# Fitting a nanobody to a mixed-charge surface of collagen XXI

This site, on a domain of the human collagen XXI α1 chain (UniProt Q96P44), posed a problem of mixed chemistry. Hydrophobic patches lay beside loops in which acidic and basic side chains sat close together, so a charge approaching one partner risked repulsion from its neighbour.

Target sequence: GFDILLGLDVNKKVKKRIQLSPKKIKGYEVTSKVDLSELTSNVFPEGLPPSYVFVSTQRFKVKKIWDLWRILTIDGRPQIAVTLNGVDKILLFTTTSVINGSQVVTFANPQVKTLFDEGWHQIRLLVTEQDVTLYIDDQQIENKPLHPVLGILINGQTQIGKYSGKEETVQFDVQKLRIYCDP

Starting nanobody: EVQLVESGGGVVQPGGSLRLSCAASGFTFSDYALYWYRQAAGIERELIASIYSGGSTNYVDSVKGRFTISRDNSENTMYLQMNSLRAEDTGLYYCARVEYDYVSGSYEYFDYWGQGTLVTVSS

The predicted pose of the binder on its target:
Amino acid sequence: GFDILLGLDVNKKVKKRIQLSPKKIKGYEVTSKVDLSELTSNVFPEGLPPSYVFVSTQRFKVKKIWDLWRILTIDGRPQIAVTLNGVDKILLFTTTSVINGSQVVTFANPQVKTLFDEGWHQIRLLVTEQDVTLYIDDQQIENKPLHPVLGILINGQTQIGKYSGKEETVQFDVQKLRIYCDP
Amino acid sequence: EVQLVESGGGVVQPGGSLRLSCAASGFTFSDYALYWYRQAAGIERELIASIYSGGSTNYVDSVKGRFTISRDNSENTMYLQMNSLRAEDTGLYYCARVEYDYVSGSYEYFDYWGQGTLVTVSS
Repeated sequence: GFDILLGLDVNKKVKKRIQLSPKKIKGYEVTSKVDLSELTSNVFPEGLPPSYVFVSTQRFKVKKIWDLWRILTIDGRPQIAVTLNGVDKILLFTTTSVINGSQVVTFANPQVKTLFDEGWHQIRLLVTEQDVTLYIDDQQIENKPLHPVLGILINGQTQIGKYSGKEETVQFDVQKLRIYCDP
Repeated sequence: EVQLVESGGGVVQPGGSLRLSCAASGFTFSDYALYWYRQAAGIERELIASIYSGGSTNYVDSVKGRFTISRDNSENTMYLQMNSLRAEDTGLYYCARVEYDYVSGSYEYFDYWGQGTLVTVSS
């Protein structure tokens, strides 16, 4: 698996820590002055397989549209993104597609609104060759089909915590951001 | 209104150097990644380098090691230092800002371009 927080040197770039419990792992308080970006070839040197699991644990107060995680092409277009839309309180998953180069899956189930209550939540996306399934706090929310995917290009940037379409860093707290590639 | 103005182009011998500038206005410069593209006669415009707000950079293979992209957020200016220039580097050089936004649940993409500055590499 891949630890995206480690791959973007979050422990070196983010100075503020959050104690999660008396004896347990600290989270990171990301401020707008931090840039959490890295060359995709350094984070995912072999790209991503067509099947994987994305897991994150975060809390945020942001009411705008932002990308929790994104992999951009060299010309700045999203190939993969997990987007939190604070305006409509929905989650978007972007991935590659043989049809039109990319595809966007919208998770608008009312239970998704829970992500926007300013509390800690775990997001899990189980991505297969045929579909993607959203789990929030270990509860399955929704499964949606995918068109066949392409591999990703690794010559651009992998980023976390950015306003969509911009390079401005979102203020949010995070303790986990990982990719699991094993079945 | 978004404005991007390139400068610094000229005629140079093979092996020579030039420094291009892109002066930006009409937006919060530090919020955006910026890009250099070039266009030779009869060829589609091609990306050559990108720079992100934190200073992280990407280059296409044909310029890697010879060109350096940089930015000065306090001056709202992006630069391209071009060394070891070759005849095939001849072309019109553009700076660009690429943006995407959500409209009705899908992405829309916007490219903002300067007018270009001409670089000619000839003996």

All structures and binding effects described here came from computation rather than experiment. Numbering is sequential along each chain, not by an antibody scheme, and residues belong to the nanobody unless marked as the target's. Each variant was built on, and compared with, the best design so far, called the incumbent.

## Asp101→Thr + Val103→Thr + Ser106→Thr + Glu108→Thr

None of these CDR3 residues had steady contact with the target. Swapping all four for threonine was predicted to boost binding, and the variant became the incumbent. The threonines found no lasting partners either, so contacts did not explain the gain. Reduced negative charge or altered loop shape may have contributed.

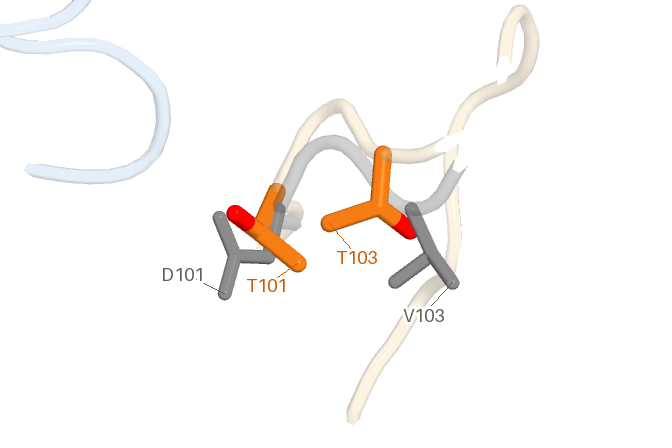
Asp101→Thr and Val103→Thr, with old side chains gray and new ones orange; target residues, blue in other close-ups, are too distant to appear. Dashes in these pictures mark polar contacts in a single prediction; the discussion ignores those that don't recur across predictions.

## Ala33→His

Ala33 in CDR1 rested against target Glu167. Histidine brought a large predicted loss and was dropped. The complex could not be modelled reliably, perhaps because the ring needed more room than this position offered.

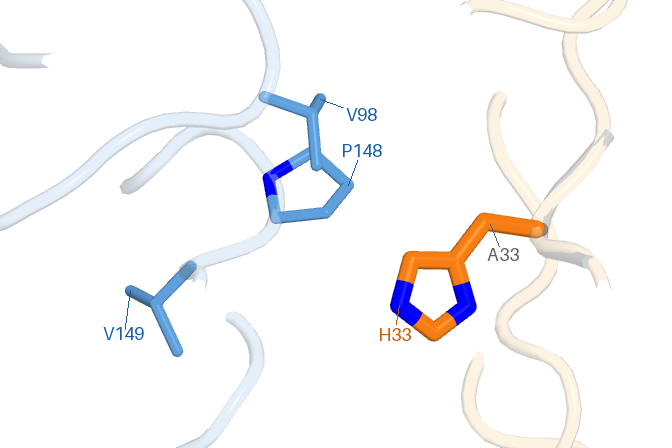
Ala33→His, with the old binder overlaid on the new pose, near target Val98, Pro148 and Val149.

## Ser104→Gly + Gly105→Ser

In CDR3, Ser104 had no steady partner and Gly105 grazed target Val104. Predicted binding was essentially unchanged, so the incumbent stayed. Gly104 brushed target Leu92, and Ser105 brushed target Val104 and Thr106. New hydrogen bonds from Tyr100 to target Gly165 and from Tyr102 to target Thr83 brought no evident net benefit.

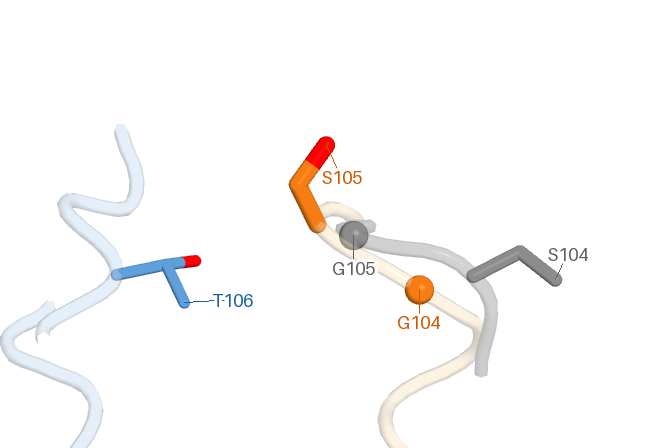
Ser104→Gly + Gly105→Ser beside target Thr106.

## Thr101→Asp + Thr108→Glu

These swaps restored two CDR3 acids in place of threonines that lacked steady contacts. The variant ranked lower, and the threonines were kept. Neither acid engaged the target, suggesting an indirect cost through charge or loop conformation that could not be assigned to either alone.

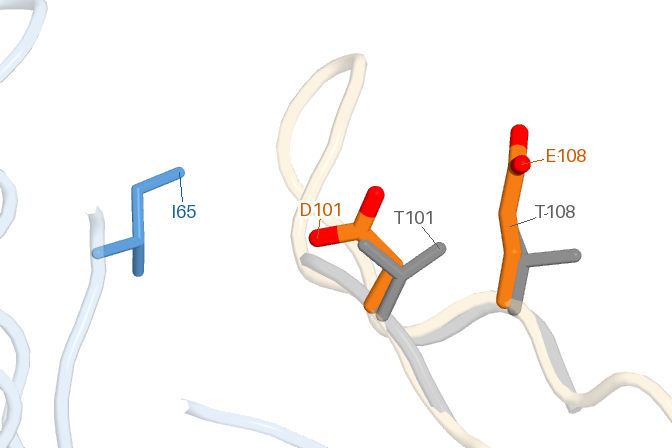
Thr101→Asp + Thr108→Glu, with target Ile65.

## Val98→Lys

Val98 in CDR3 only just reached target Asp75 and Arg77. Lysine gave a predicted gain and was carried forward. It formed a salt bridge with target Asp75, an attraction that probably outweighed the nearby positive charge of target Arg77.

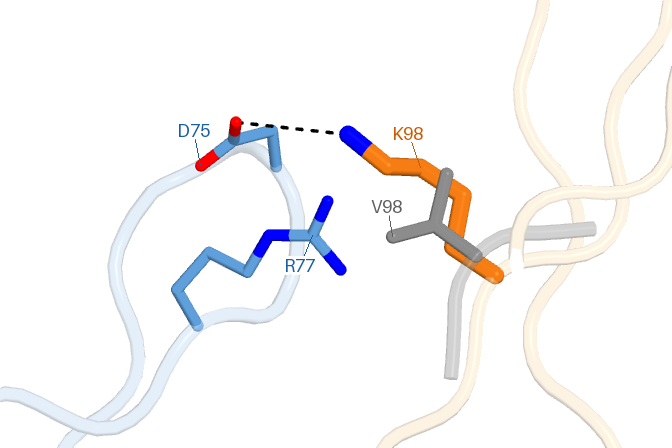
Val98→Lys beside target Asp75 and Arg77.

## Asn58→Tyr + Lys98→Val

Asn58 in CDR2 lay against target Ile74, Gly156 and Gln157, hydrogen-bonding to the last and to the backbone of target Asn155. Lys98 paired with target Asp75. Together the swaps were expected to hurt, and the incumbent stood. Tyr58 contacted target Ile74 and Asn155 without those hydrogen bonds, while Val98 gave up the salt bridge. Either change could have been responsible.

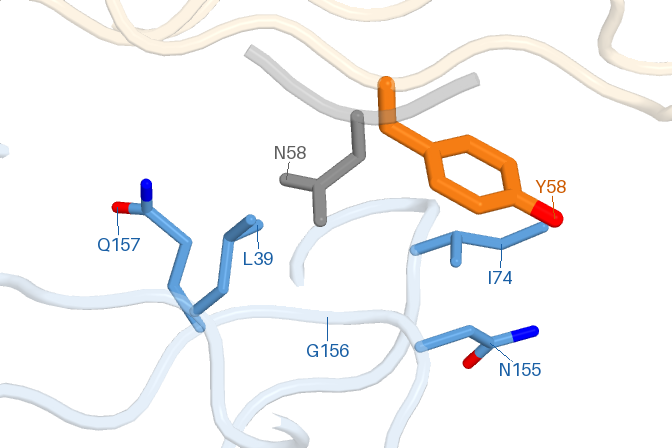
Asn58→Tyr among target Leu39, Ile74, Asn155, Gly156 and Gln157.

## Ala33→Tyr + Lys98→Val

This variant replaced the alanine against target Glu167 and the lysine paired with target Asp75. Predicted binding was sharply reduced, and neither swap was kept. No dependable binding arrangement emerged. Crowding at position 33 was a plausible cause, possibly compounded by removing the lysine.

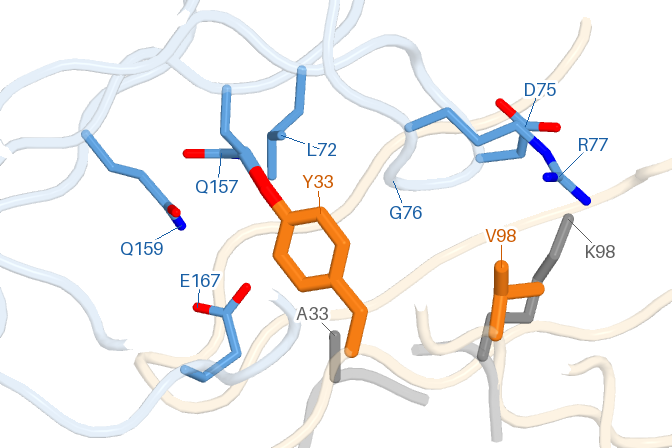
Ala33→Tyr + Lys98→Val, with target residues including Asp75, Arg77, Gln157 and Glu167.

## Ala33→Ser

This swap added a hydroxyl to the small side chain touching target Glu167. It was predicted to diminish binding, so alanine stayed. Ser33 hydrogen-bonded to that glutamate, but Asn58 lost contact with target Gly156, and Tyr102 with target Val104 and Thr106. In this background, the new bond apparently came at the expense of fit elsewhere.

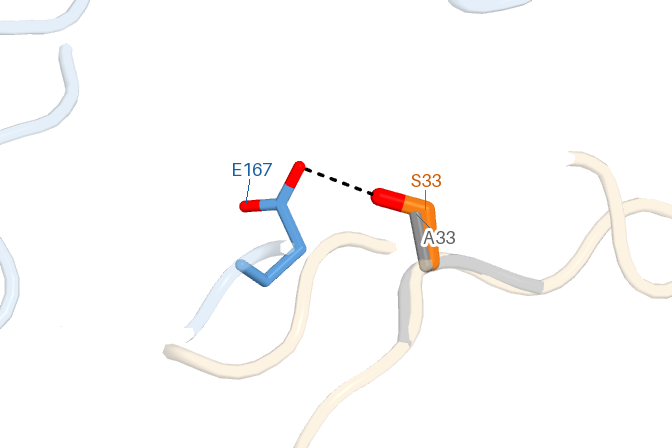
Ala33→Ser beside target Glu167.

## Asp31→Ser + Ser56→His + Ser104→Pro

Asp31 in CDR1 shared a backbone hydrogen bond with target Glu167 but sat near the like charge of target Glu168. Ser56 in CDR2 grazed target Ser37 and Gln157, and Ser104 had no steady partner. The variant ranked about level and was not adopted.

Ser31 kept the backbone bond without the repulsion. His56 lay against target Ser37, Glu38 and Gln157, bonding to the serine's backbone, while Pro104 stayed free. Asn58 lost contact with target Gly156, so gains and losses may have cancelled.

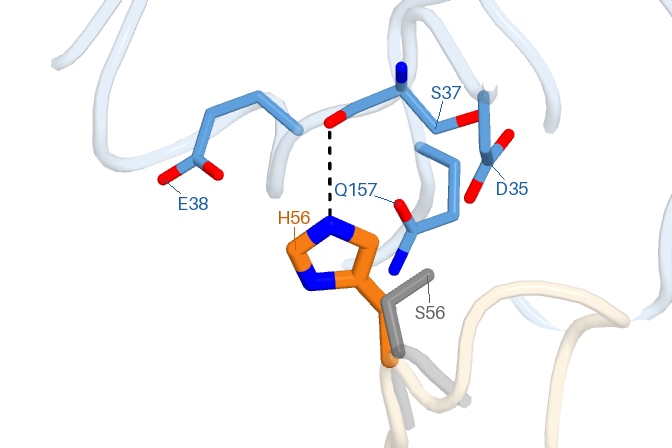
Ser56→His near target Asp35, Ser37, Glu38 and Gln157.

## Ala33→Arg + Lys98→Val

Here a positive charge replaced the alanine beside target Glu167, and the one paired with target Asp75 was removed. The variant ranked far lower and was discarded. Arg33 made a salt bridge with target Glu167 but approached target Arg70, and Val98 had no steady contact. Bulk, repulsion and the missing lysine could all have contributed.

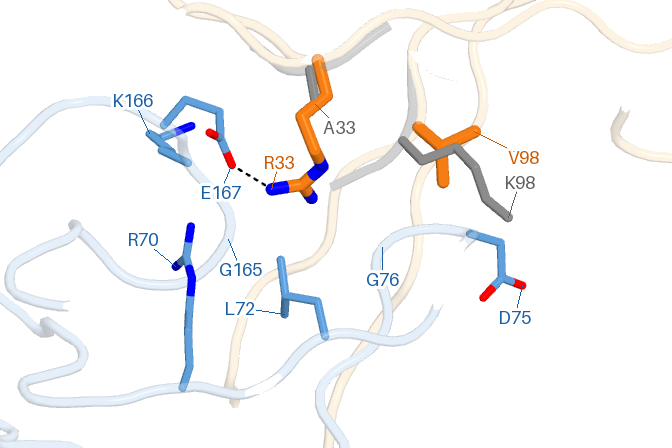
Ala33→Arg + Lys98→Val, with target residues including Arg70, Asp75 and Glu167.

## Asp31→Ser + Ala33→Ser

Both original residues contacted target Glu167, with Asp31 also close to target Glu168. Predicted binding improved, and both serines entered the incumbent.

Ser33 hydrogen-bonded to target Gln157 and Glu167, while Ser31 only brushed the latter. Tyr32 gained contact with both target glutamates and a hydrogen bond to Glu168, although CDR2 lost some contacts. Since Ser33 alone had ranked lower, removing the acid at 31 probably let CDR1 settle where the hydroxyl was useful.

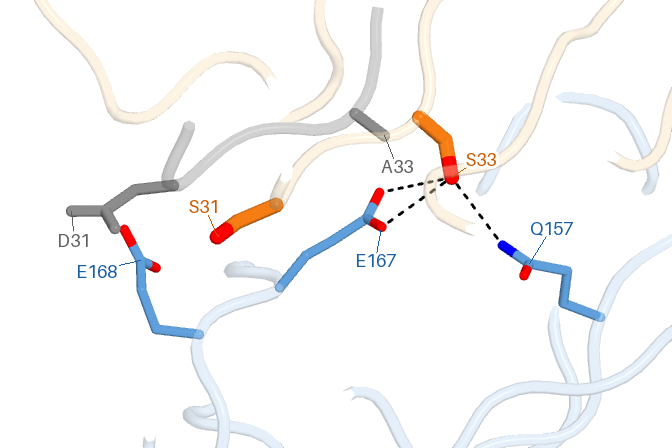
Asp31→Ser + Ala33→Ser beside target Gln157, Glu167 and Glu168.

## Gly54→Ser

Gly54 in CDR2 lightly touched target Asp35. Serine produced a slight predicted loss and was not kept. It only skimmed target Asp35 and Gln157. Elsewhere, Tyr37 gained a hydrogen bond and Lys98 regained a salt bridge, both with target Asp75, so the contacts left the dip unexplained.

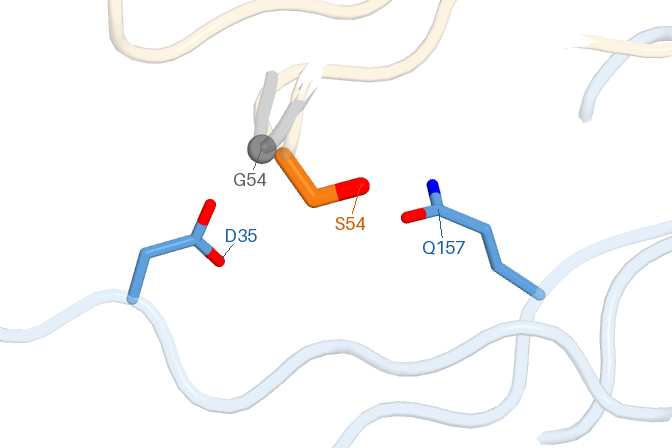
Gly54→Ser near target Asp35 and Gln157.

## Asn58→Tyr

Asn58 now touched only target Ile74 and, through a hydrogen bond, the backbone of target Asn155. Tyrosine was expected to help and joined the incumbent. It lay against the same two residues, probably covering them more fully. Its earlier pairing with Lys98→Val may have suffered from losing the lysine, or because asparagine then had more contacts to surrender.

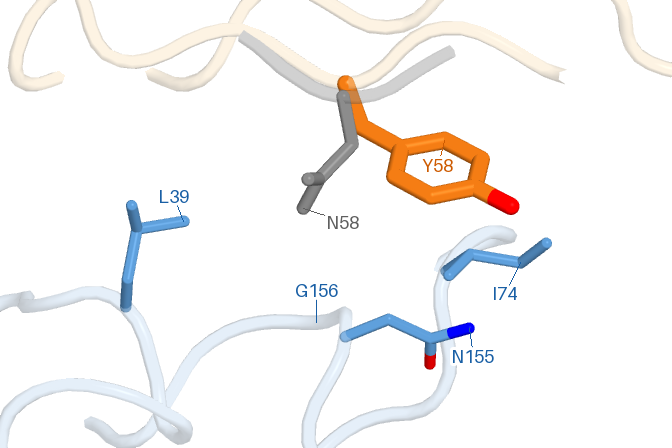
Asn58→Tyr among target Leu39, Ile74, Asn155 and Gly156.

## Ser31→Asp + Ser33→Arg + Lys98→Val

Ser31 grazed target Glu167 and Glu168, Ser33 bonded to target Gln157 and Glu167, and Lys98 leaned on target Asp75. Replacing all three was predicted to diminish binding greatly, and the incumbent stood. No trustworthy pose was found, so the causes remained uncertain, though the result resembled those of other variants with bulk at 33.

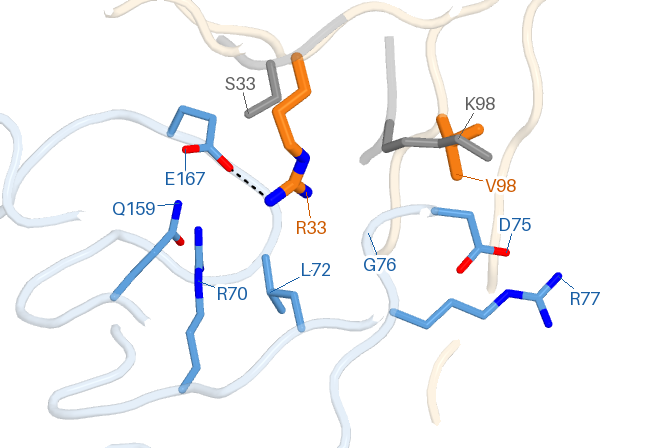
Ser33→Arg and Lys98→Val, with target residues including Arg70, Asp75, Arg77 and Glu167.

## Gly54→Ser alongside Tyr58

In this incumbent, the backbone of Gly54 hydrogen-bonded to target Asp35. Serine left predicted binding about the same, and glycine stayed. Ser54 instead touched target Ser37 and bonded to target Gln157, while Tyr52 gained contacts with target Ile74 and Gly156. This looked like an even trade.

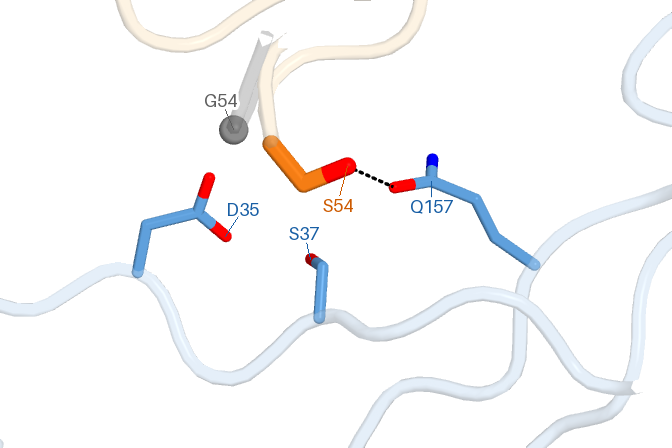
Gly54→Ser near target Asp35, Ser37 and Gln157.

## The resulting design and what the site favored

The best design ranked far higher than the start. It carried Asp31→Ser + Ala33→Ser + Asn58→Tyr + Val98→Lys + Asp101→Thr + Val103→Thr + Ser106→Thr + Glu108→Thr.

Final sequence: EVQLVESGGGVVQPGGSLRLSCAASGFTFSSYSLYWYRQAAGIERELIASIYSGGSTYYVDSVKGRFTISRDNSENTMYLQMNSLRAEDTGLYYCARKEYTYTSGTYTYFDYWGQGTLVTVSS

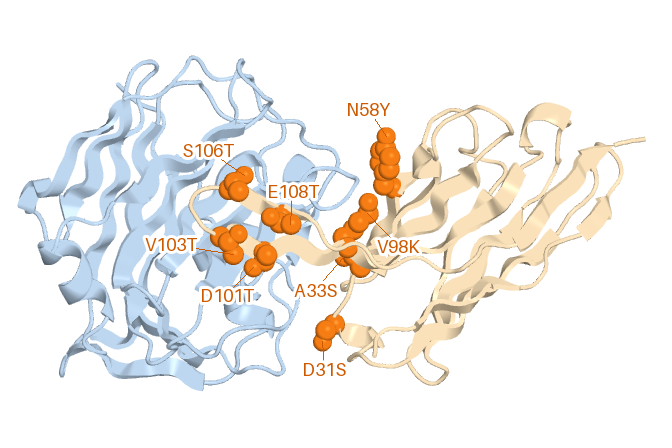
The whole final complex, with the target pale blue, the nanobody pale orange and changed side chains as orange spheres.

In the confidently modelled interface, Tyr100, Tyr102 and Tyr107 together covered target Pro78, Leu92 and Val104, and Tyr52 lay against target Leu39. Salt bridges joined Glu99 to target Lys166 and Asp111 to target Arg77. These nanobody positions were never swapped, so their importance was inferred from contacts alone.

The predictions favored a small hydrogen-bonding serine at 33 facing target Glu167, provided serine also replaced the acid at 31. They also favored lysine at 98 beside target Asp75, aromatic tyrosine at 58 against target Ile74 with those residues in place, and neutral threonines over the acid pair at 101 and 108. Swaps at 54, 56, 104 and 105 offered no predicted advantage in the combinations tried, despite new hydrogen bonds. The clearest thing to avoid was bulk at 33: every variant with histidine, tyrosine or arginine there ranked far lower, although only histidine was tested alone.